Biochemist: Our target is a polyhydroxyalkanoic acid system protein from Thermotogae. The site is mostly helical, with neighbouring strand and loop residues, and the binder is a nanobody, numbered sequentially along its chain.

Target: MKELSVIIEHTLGIEEAIKRLNKKIEELKSEYEGKFALDSTWEDDSLRFRLKAAGMKTEGSVKFADSTVTLSGKLPLTLAAFRGRIESTLRAELLKVLCDCD

Starting nanobody: QVQLVESGGGLVQPGGSLRLSCVASGFTYLPGSGLVIGWFRQAPGKEREGLSLIRMDDDGDTSYSDSVKGRFTISRDNAKNTVYLQMNSLKPEDTAVYYCVALFTRGFMLDAYWGQGTQVTVSS

Folding the sequences together gives this model.
Amino acid sequence: MKELSVIIEHTLGIEEAIKRLNKKIEELKSEYEGKFALDSTWEDDSLRFRLKAAGMKTEGSVKFADSTVTLSGKLPLTLAAFRGRIESTLRAELLKVLCDCD
Amino acid sequence: QVQLVESGGGLVQPGGSLRLSCVASGFTYLPGSGLVIGWFRQAPGKEREGLSLIRMDDDGDTSYSDSVKGRFTISRDNAKNTVYLQMNSLKPEDTAVYYCVALFTRGFMLDAYWGQGTQVTVSS
Repeated sequence: MKELSVIIEHTLGIEEAIKRLNKKIEELKSEYEGKFALDSTWEDDSLRFRLKAAGMKTEGSVKFADSTVTLSGKLPLTLAAFRGRIESTLRAELLKVLCDCD
Repeated sequence: QVQLVESGGGLVQPGGSLRLSCVASGFTYLPGSGLVIGWFRQAPGKEREGLSLIRMDDDGDTSYSDSVKGRFTISRDNAKNTVYLQMNSLKPEDTAVYYCVALFTRGFMLDAYWGQGTQVTVSS
């Protein structure tokens, strides 16, 4: 397994950041029902998760703070060469969720 | 319509070699698209196992699982929309159905399109 980490700065405060990410997760579950399995558990301000999608399993955590969100996870070795591109994609999508935009 | 067609499977003796081909159609090859093609396999009674992936829309980055690194080589021919898996030093434990897969990222989601599979049997 190869480690990955993405850190996003935001101006929302911890409560609003959690609210937005939870809302996005529920939207994805609704839109892609049957395409992935997500198991998650809260521990303080961190969400631990296990994800199965496209025949692959991964796990990690999302830590929420007043001005940052940190995604940490493990990649199957077959994806290790693509870690940087995966991190860039996740960063872009998380910025969209956490953006204070009109 | 997305289609993946595998070929090159068959029966081979231990220590032998095979070359698998996967012809992809219905994809638009675009720089930056995130298109990845590769190979998974499934032996009877086992979970599907990822073997190797190659990026199609950029510099051709590759990755390998530990189980095949050094023995298998993935390559591509973008003009033919074809990906190859060269399998050397084959062992009986390599016996499986081999699947070509195309992977795309869509926002937070990873979409996968699978071929029908080709049987590889390594036996004396």

Structural biologist: Every structure and outcome here is a prediction, with no affinity measurement behind it.

Biochemist: The first mutant is D61Y/G107E/L110V. Asp61 in CDR2 grazes target Ala81; in CDR3, Gly107 grazes target Thr89 and Glu93, and Leu110 target Ala54 and Met56. Does it sacrifice binding strength?

Structural biologist: Yes, predicted strength falls, and no reliable pose emerges. Glutamate might repel target Glu93, but the swaps cannot be separated.

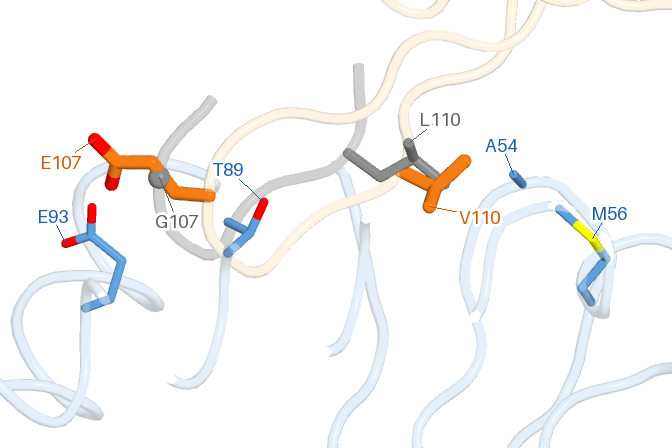
G107E/L110V near target Ala54, Met56, Thr89 and Glu93, with old side chains gray, new ones orange and target residues blue. These views use one predicted model apiece and draw its polar contacts as dashes; some don't hold up in repeat predictions, and the text doesn't count them.

Biochemist: Phe108 in CDR3 nestles against target Lys24, Leu28, Leu90, Glu93, Leu94 and Val97. Is F108W deleterious?

Structural biologist: Yes, it is predicted to be. Its placement is uncertain, but tryptophan may be too bulky for this largely hydrophobic pocket between helices.

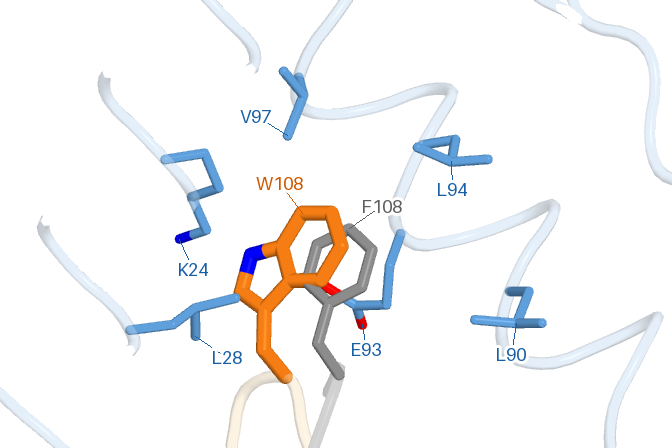
F108W among target Leu28, Leu90, Leu94 and Val97.

Biochemist: Asp111 in CDR3 has no stable target partner. Does D111W raise, lower or preserve binding?

Structural biologist: It lowers predicted binding and leaves the pose unresolved. The contacts don't explain why.

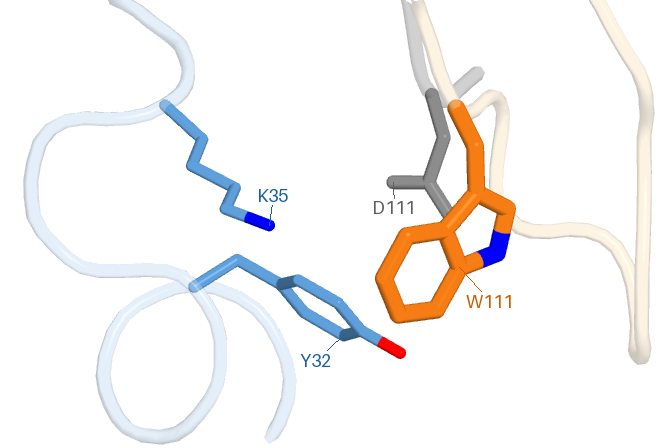
D111W overlaid on the earlier pose, near target Tyr32 and Lys35.

Biochemist: In CDR2, Leu53 rests on target Thr78 and Leu79, while Asp58 makes no lasting contact. Would L53S/D58Q bind more weakly than the running best, or more strongly?

Structural biologist: More weakly, by prediction, with no dependable pose. Small, polar serine may leave target Leu79 poorly covered, though D58Q could contribute.

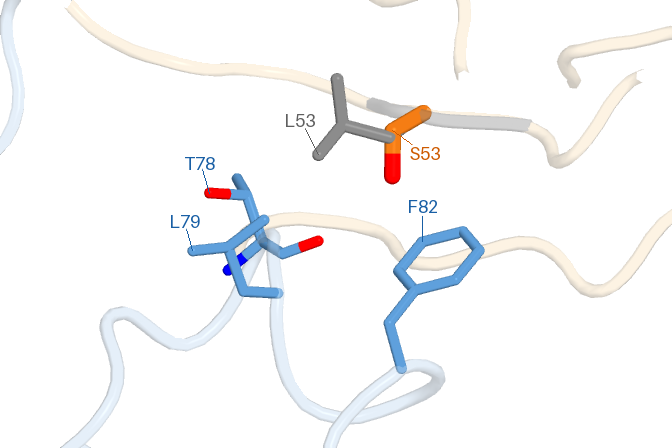
L53S overlaid on the earlier pose, beside target Thr78, Leu79 and Phe82.

Biochemist: D61I/G107L/L110I changes the residues skimming target Ala81, Thr89, Glu93, Ala54 and Met56. Does it bind less or more avidly?

Structural biologist: Less avidly, as computed, and its contacts are uncertain. Perhaps the binder's loop needs glycine's compactness at 107, but either isoleucine could also matter.

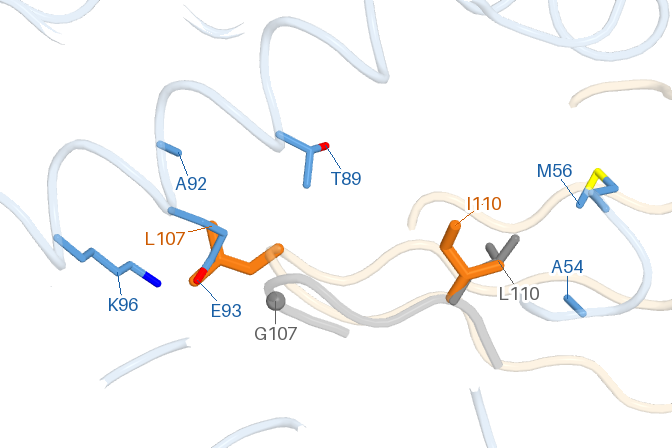
G107L/L110I overlaid on the earlier pose, near target Ala54, Met56, Thr89 and Glu93.

Biochemist: Thr62 in CDR2 brushes target Ala81, and binder Gly107 borders the pocket that Phe108 fills. Does T62N/G107Y/F108H sacrifice strength?

Structural biologist: Yes, modelled strength drops, without a convincing pose. Histidine may be too polar for the pocket's leucines, or tyrosine may crowd its edge.

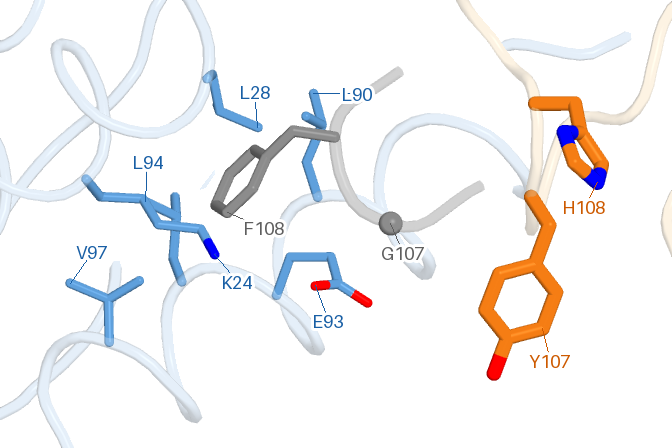
G107Y/F108H overlaid on the earlier pose, among target Leu28, Leu90, Glu93 and Leu94.

Biochemist: D61G/G107E/M109L alters the light contacts at 61 and 107, plus CDR3's Met109, which lies against target Tyr32 and Phe36. Is it deleterious?

Structural biologist: Yes, according to the prediction, which settles on no pose. Glutamate near target Glu93 is again a suspect, though not isolated.

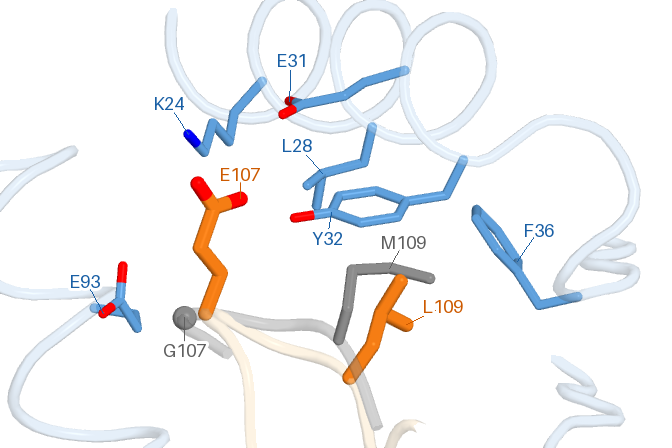
G107E/M109L near target Tyr32, Phe36 and Glu93.

Biochemist: Leu103 in CDR3 meets target Met56. Does D61V/L103G/F108L, which also replaces peripheral Asp61 and the pocket's phenylalanine, raise, lower or preserve binding?

Structural biologist: It roughly preserves predicted binding, and the start remains the running best. Leu108 sits on target Thr89 and Leu90, Gly103 loses target Met56, and Met109 leaves its aromatic partners. Fresh packing may compensate: binder Val61 and Ser63 reach target Phe82, binder Phe40 meets target Gly55, and binder Leu110 meets target Tyr32.

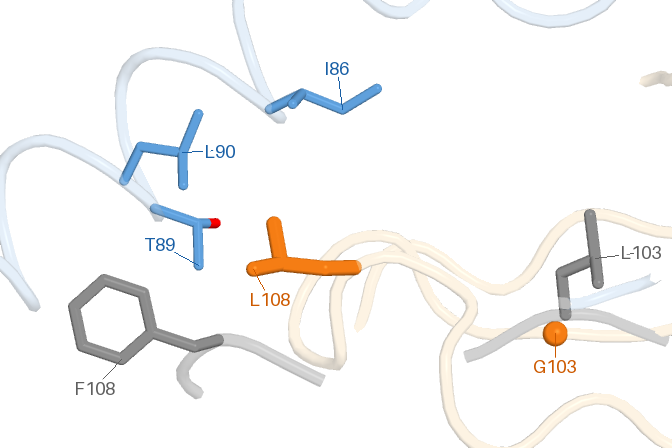
L103G/F108L with target Ile86, Thr89 and Leu90, the old binder overlaid on the new pose.

Biochemist: Arg55 in CDR2 has no consistent target contact. Would R55T bind more weakly or more strongly?

Structural biologist: More strongly, the prediction says, so it becomes the running best. Thr55 packs against target Ala81, and the backbone of binder Gly50 gains a hydrogen bond to target Thr78. Removing a long, positive side chain near target Arg85 may let CDR2 settle closer.

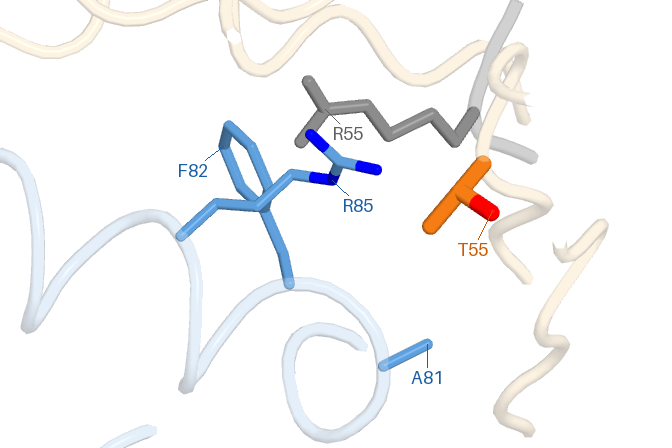
R55T beside target Ala81, Phe82 and Arg85.

Biochemist: With Thr55 kept, Asp61 still grazes target Ala81 and Phe108 fills its pocket. Does D61Q/F108Y bind less or more avidly?

Structural biologist: Far less avidly, as modelled, with no trustworthy pose. Burying tyrosine's hydroxyl among leucines could be costly, although D61Q may share the blame.

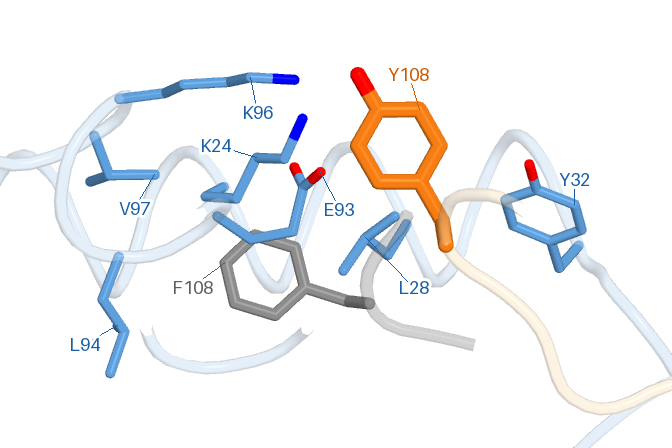
F108Y among target Lys24, Leu28, Leu94 and Val97.

Biochemist: R106E/F108L/M109L changes CDR3's Arg106, which brushes target Tyr32, along with the pocket residue and its neighbour on target Tyr32 and Phe36. Does it sacrifice strength?

Structural biologist: Yes, the predicted loss is large. Glu106 finds no stable partner, Leu108 retains only target Leu90 and Glu93, and Leu109 only target Tyr32. CDR2 gains packing on target Phe82 and a salt bridge from its Asp59 to target Arg85, but the binder loses packing on target Ala80 and Ala81 and its Gly50 hydrogen bond. An underfilled pocket, this time inadequately compensated, may contribute.

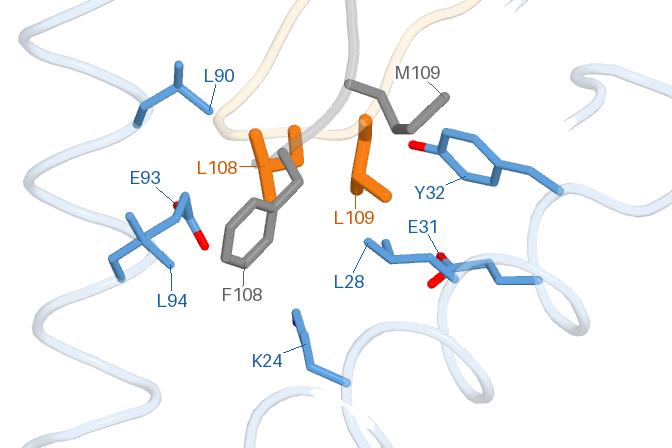
F108L/M109L near target Tyr32, Leu90 and Glu93.

Biochemist: Asp57 in CDR2 lies against target Arg85 and forms a salt bridge with it. Is D57W/F108Q, which also replaces the ring in the pocket, deleterious?

Structural biologist: Yes, severely so in the prediction, and the pose is undetermined. Tryptophan cannot keep the salt bridge, and polar glutamine probably suits the pocket poorly.

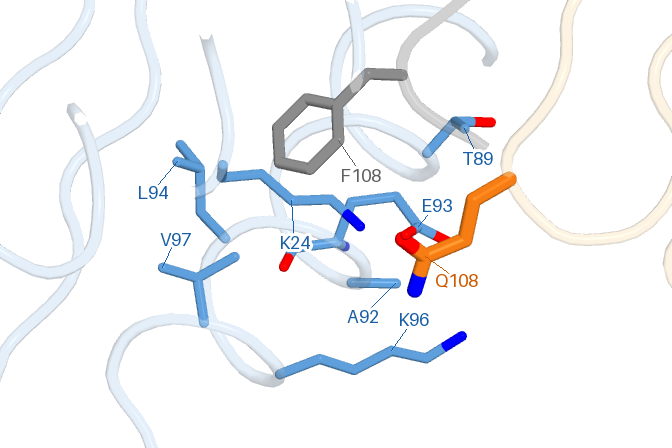
F108Q overlaid on the earlier pose, near target Lys24, Glu93, Leu94 and Val97.

Biochemist: F108L/M109F moves the aromatic ring from the pocket position to the one facing target Tyr32 and Phe36. Does that raise, lower or preserve binding?

Structural biologist: It sharply lowers computed binding, leaving no clear pose. A ring at 109 apparently cannot substitute for one at 108.

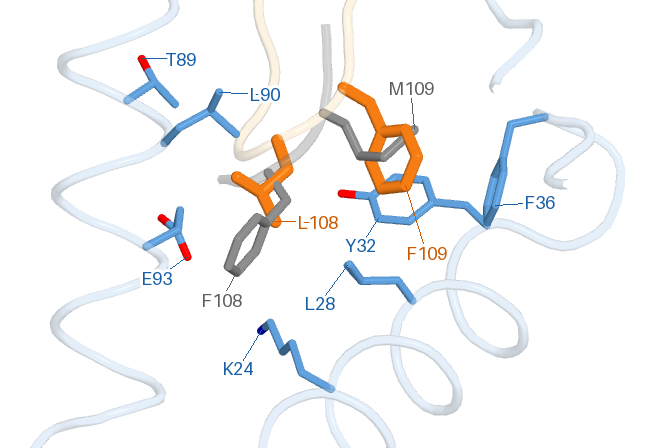
F108L/M109F near target Leu28, Tyr32, Phe36 and Leu90.

Biochemist: F108A alone trims the pocket's side chain to a methyl group. Weaker or stronger than the running best?

Structural biologist: Much weaker, by prediction, with no reliable placement. This isolates the ring's contribution, which probably comes from filling hydrophobic space.

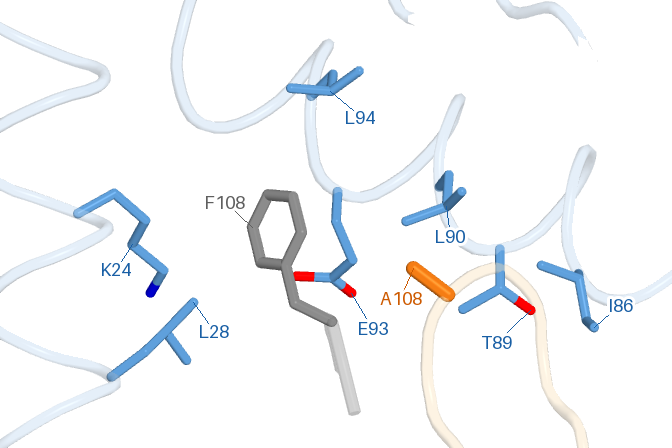
F108A overlaid on the earlier pose, among target Leu28, Leu90 and Leu94.

Biochemist: Val36 in CDR1 touches target Phe82, while Asp59 in CDR2 lacks a regular partner. Does V36A/D59S bind less or more avidly?

Structural biologist: More avidly, as predicted, and both swaps join the running best. Ala36 keeps target Phe82, and binder Leu53 now reaches that ring while leaving target Thr78. Alanine may make room for better packing, though removing Asp59's charge could also help.

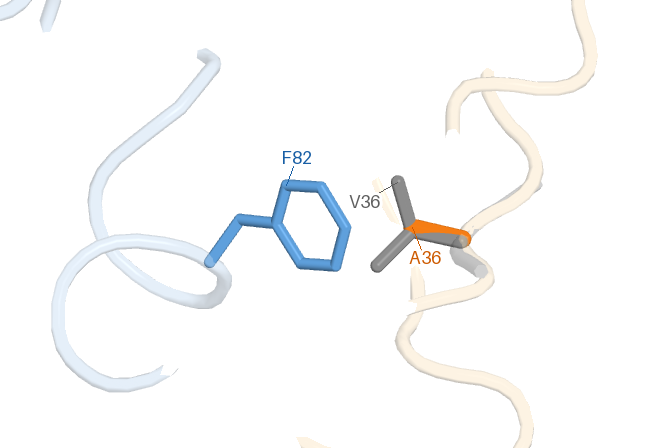
V36A beside target Phe82.

Biochemist: Phe108 now contacts target Lys24, Leu28, Glu93, Leu94 and Val97. Does F108K sacrifice strength?

Structural biologist: Yes, expected strength declines. Lys108 forms a salt bridge with target Glu31 and lies along target Glu93, which seemingly cannot repay the lost hydrophobic packing.

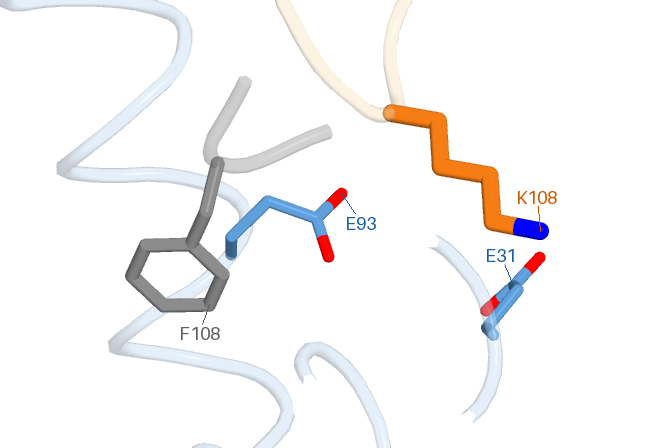
F108K with target Glu31 and Glu93, the old binder overlaid on the new pose.

Biochemist: Leu35 in CDR1 skims target Phe82. Thr105 in CDR3 touches target Phe82, Ile86 and Thr89, hydrogen bonding to the last, and Met109 rests on target Tyr32 and Phe36. Is L35T/T105L/M109L deleterious?

Structural biologist: No, it is predicted to be advantageous and becomes the running best. Thr35 and Leu109 keep their predecessors' partners. Leu105 gives up the hydrogen bond and covers target Phe82, Arg85 and Ile86, while binder Leu103 and Ala112 pick up target Met56 and Ala54, respectively. Leucine plausibly suits that greasy helix face better than threonine, but the credit belongs to the set.

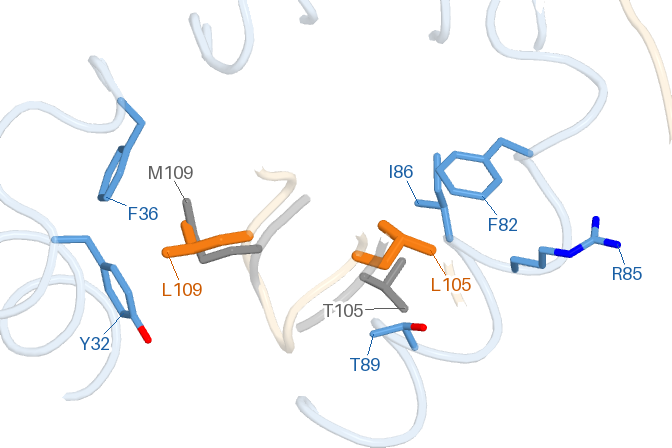
T105L/M109L near target Tyr32, Phe36, Phe82, Arg85 and Ile86.

Biochemist: Gly107 only brushes target Thr89 and Glu93. Does G107F raise, lower or preserve binding?

Structural biologist: It greatly lowers predicted binding. Phe107 reaches target Leu28 and Glu93, and binder Leu110 gains target Leu79, but Phe108 loses target Lys24, Glu93 and Leu94. The added ring seems to compete with its neighbour for the pocket.

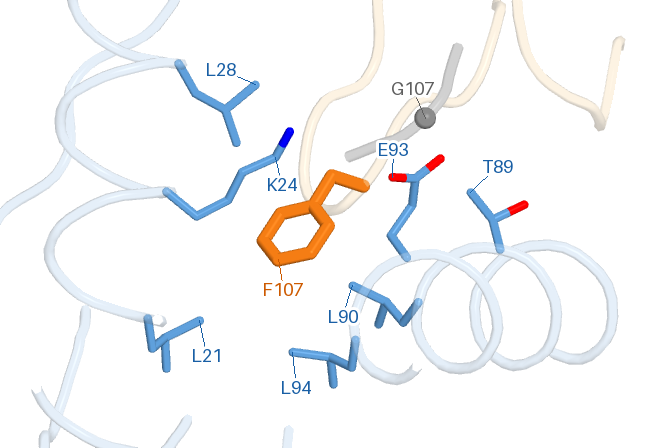
G107F among target Lys24, Leu28, Glu93 and Leu94.

Biochemist: Which design comes out best overall?

Structural biologist: The one carrying L35T/V36A/R55T/D59S/T105L/M109L. Its predicted binding is far better than the start's, with moderate confidence in the modelled interface.

Final nanobody: QVQLVESGGGLVQPGGSLRLSCVASGFTYLPGSGTAIGWFRQAPGKEREGLSLITMDDSGDTSYSDSVKGRFTISRDNAKNTVYLQMNSLKPEDTAVYYCVALFLRGFLLDAYWGQGTQVTVSS

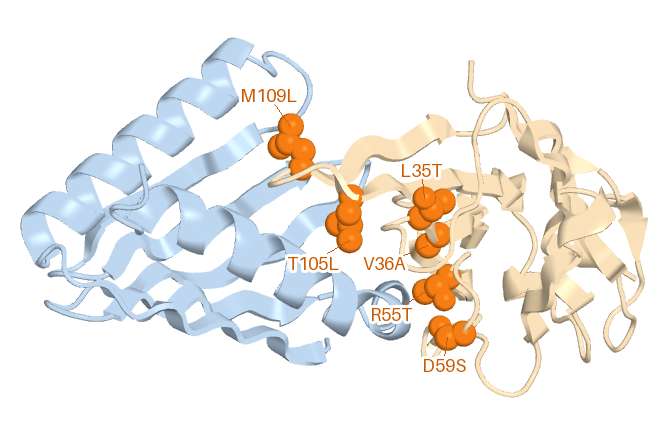
The final complex, with the target pale blue, the binder pale orange and side chains that differ from the start as orange spheres.

Biochemist: So what does this target want from a binder?

Structural biologist: The predictions favor phenylalanine at binder position 108, in the pocket around target Leu28, Leu90, Leu94 and Val97, with glycine at 107. Aliphatic side chains surround that anchor: Leu103 on target Met56, Leu105 on target Phe82 and Ile86, and Leu109 on target Tyr32 and Phe36.

Along the target helix from Leu79 to Arg85, they favor the binder's compact Ala36 and Thr55 alongside hydrophobic Leu53. Polar contacts complete the modelled interface: binder Asp57 and Asp61 pair with target Arg85, binder Glu47 pairs with target Lys57, and binder Gly50 and Ser63 hydrogen bond to target Thr78.

They disfavor arginine at 55, tryptophan at 111, added bulk at 107, and larger, smaller or more polar replacements at 108, where leucine breaks even only in one combination that repacks elsewhere. A new contact seldom appears worth disturbing that pocket.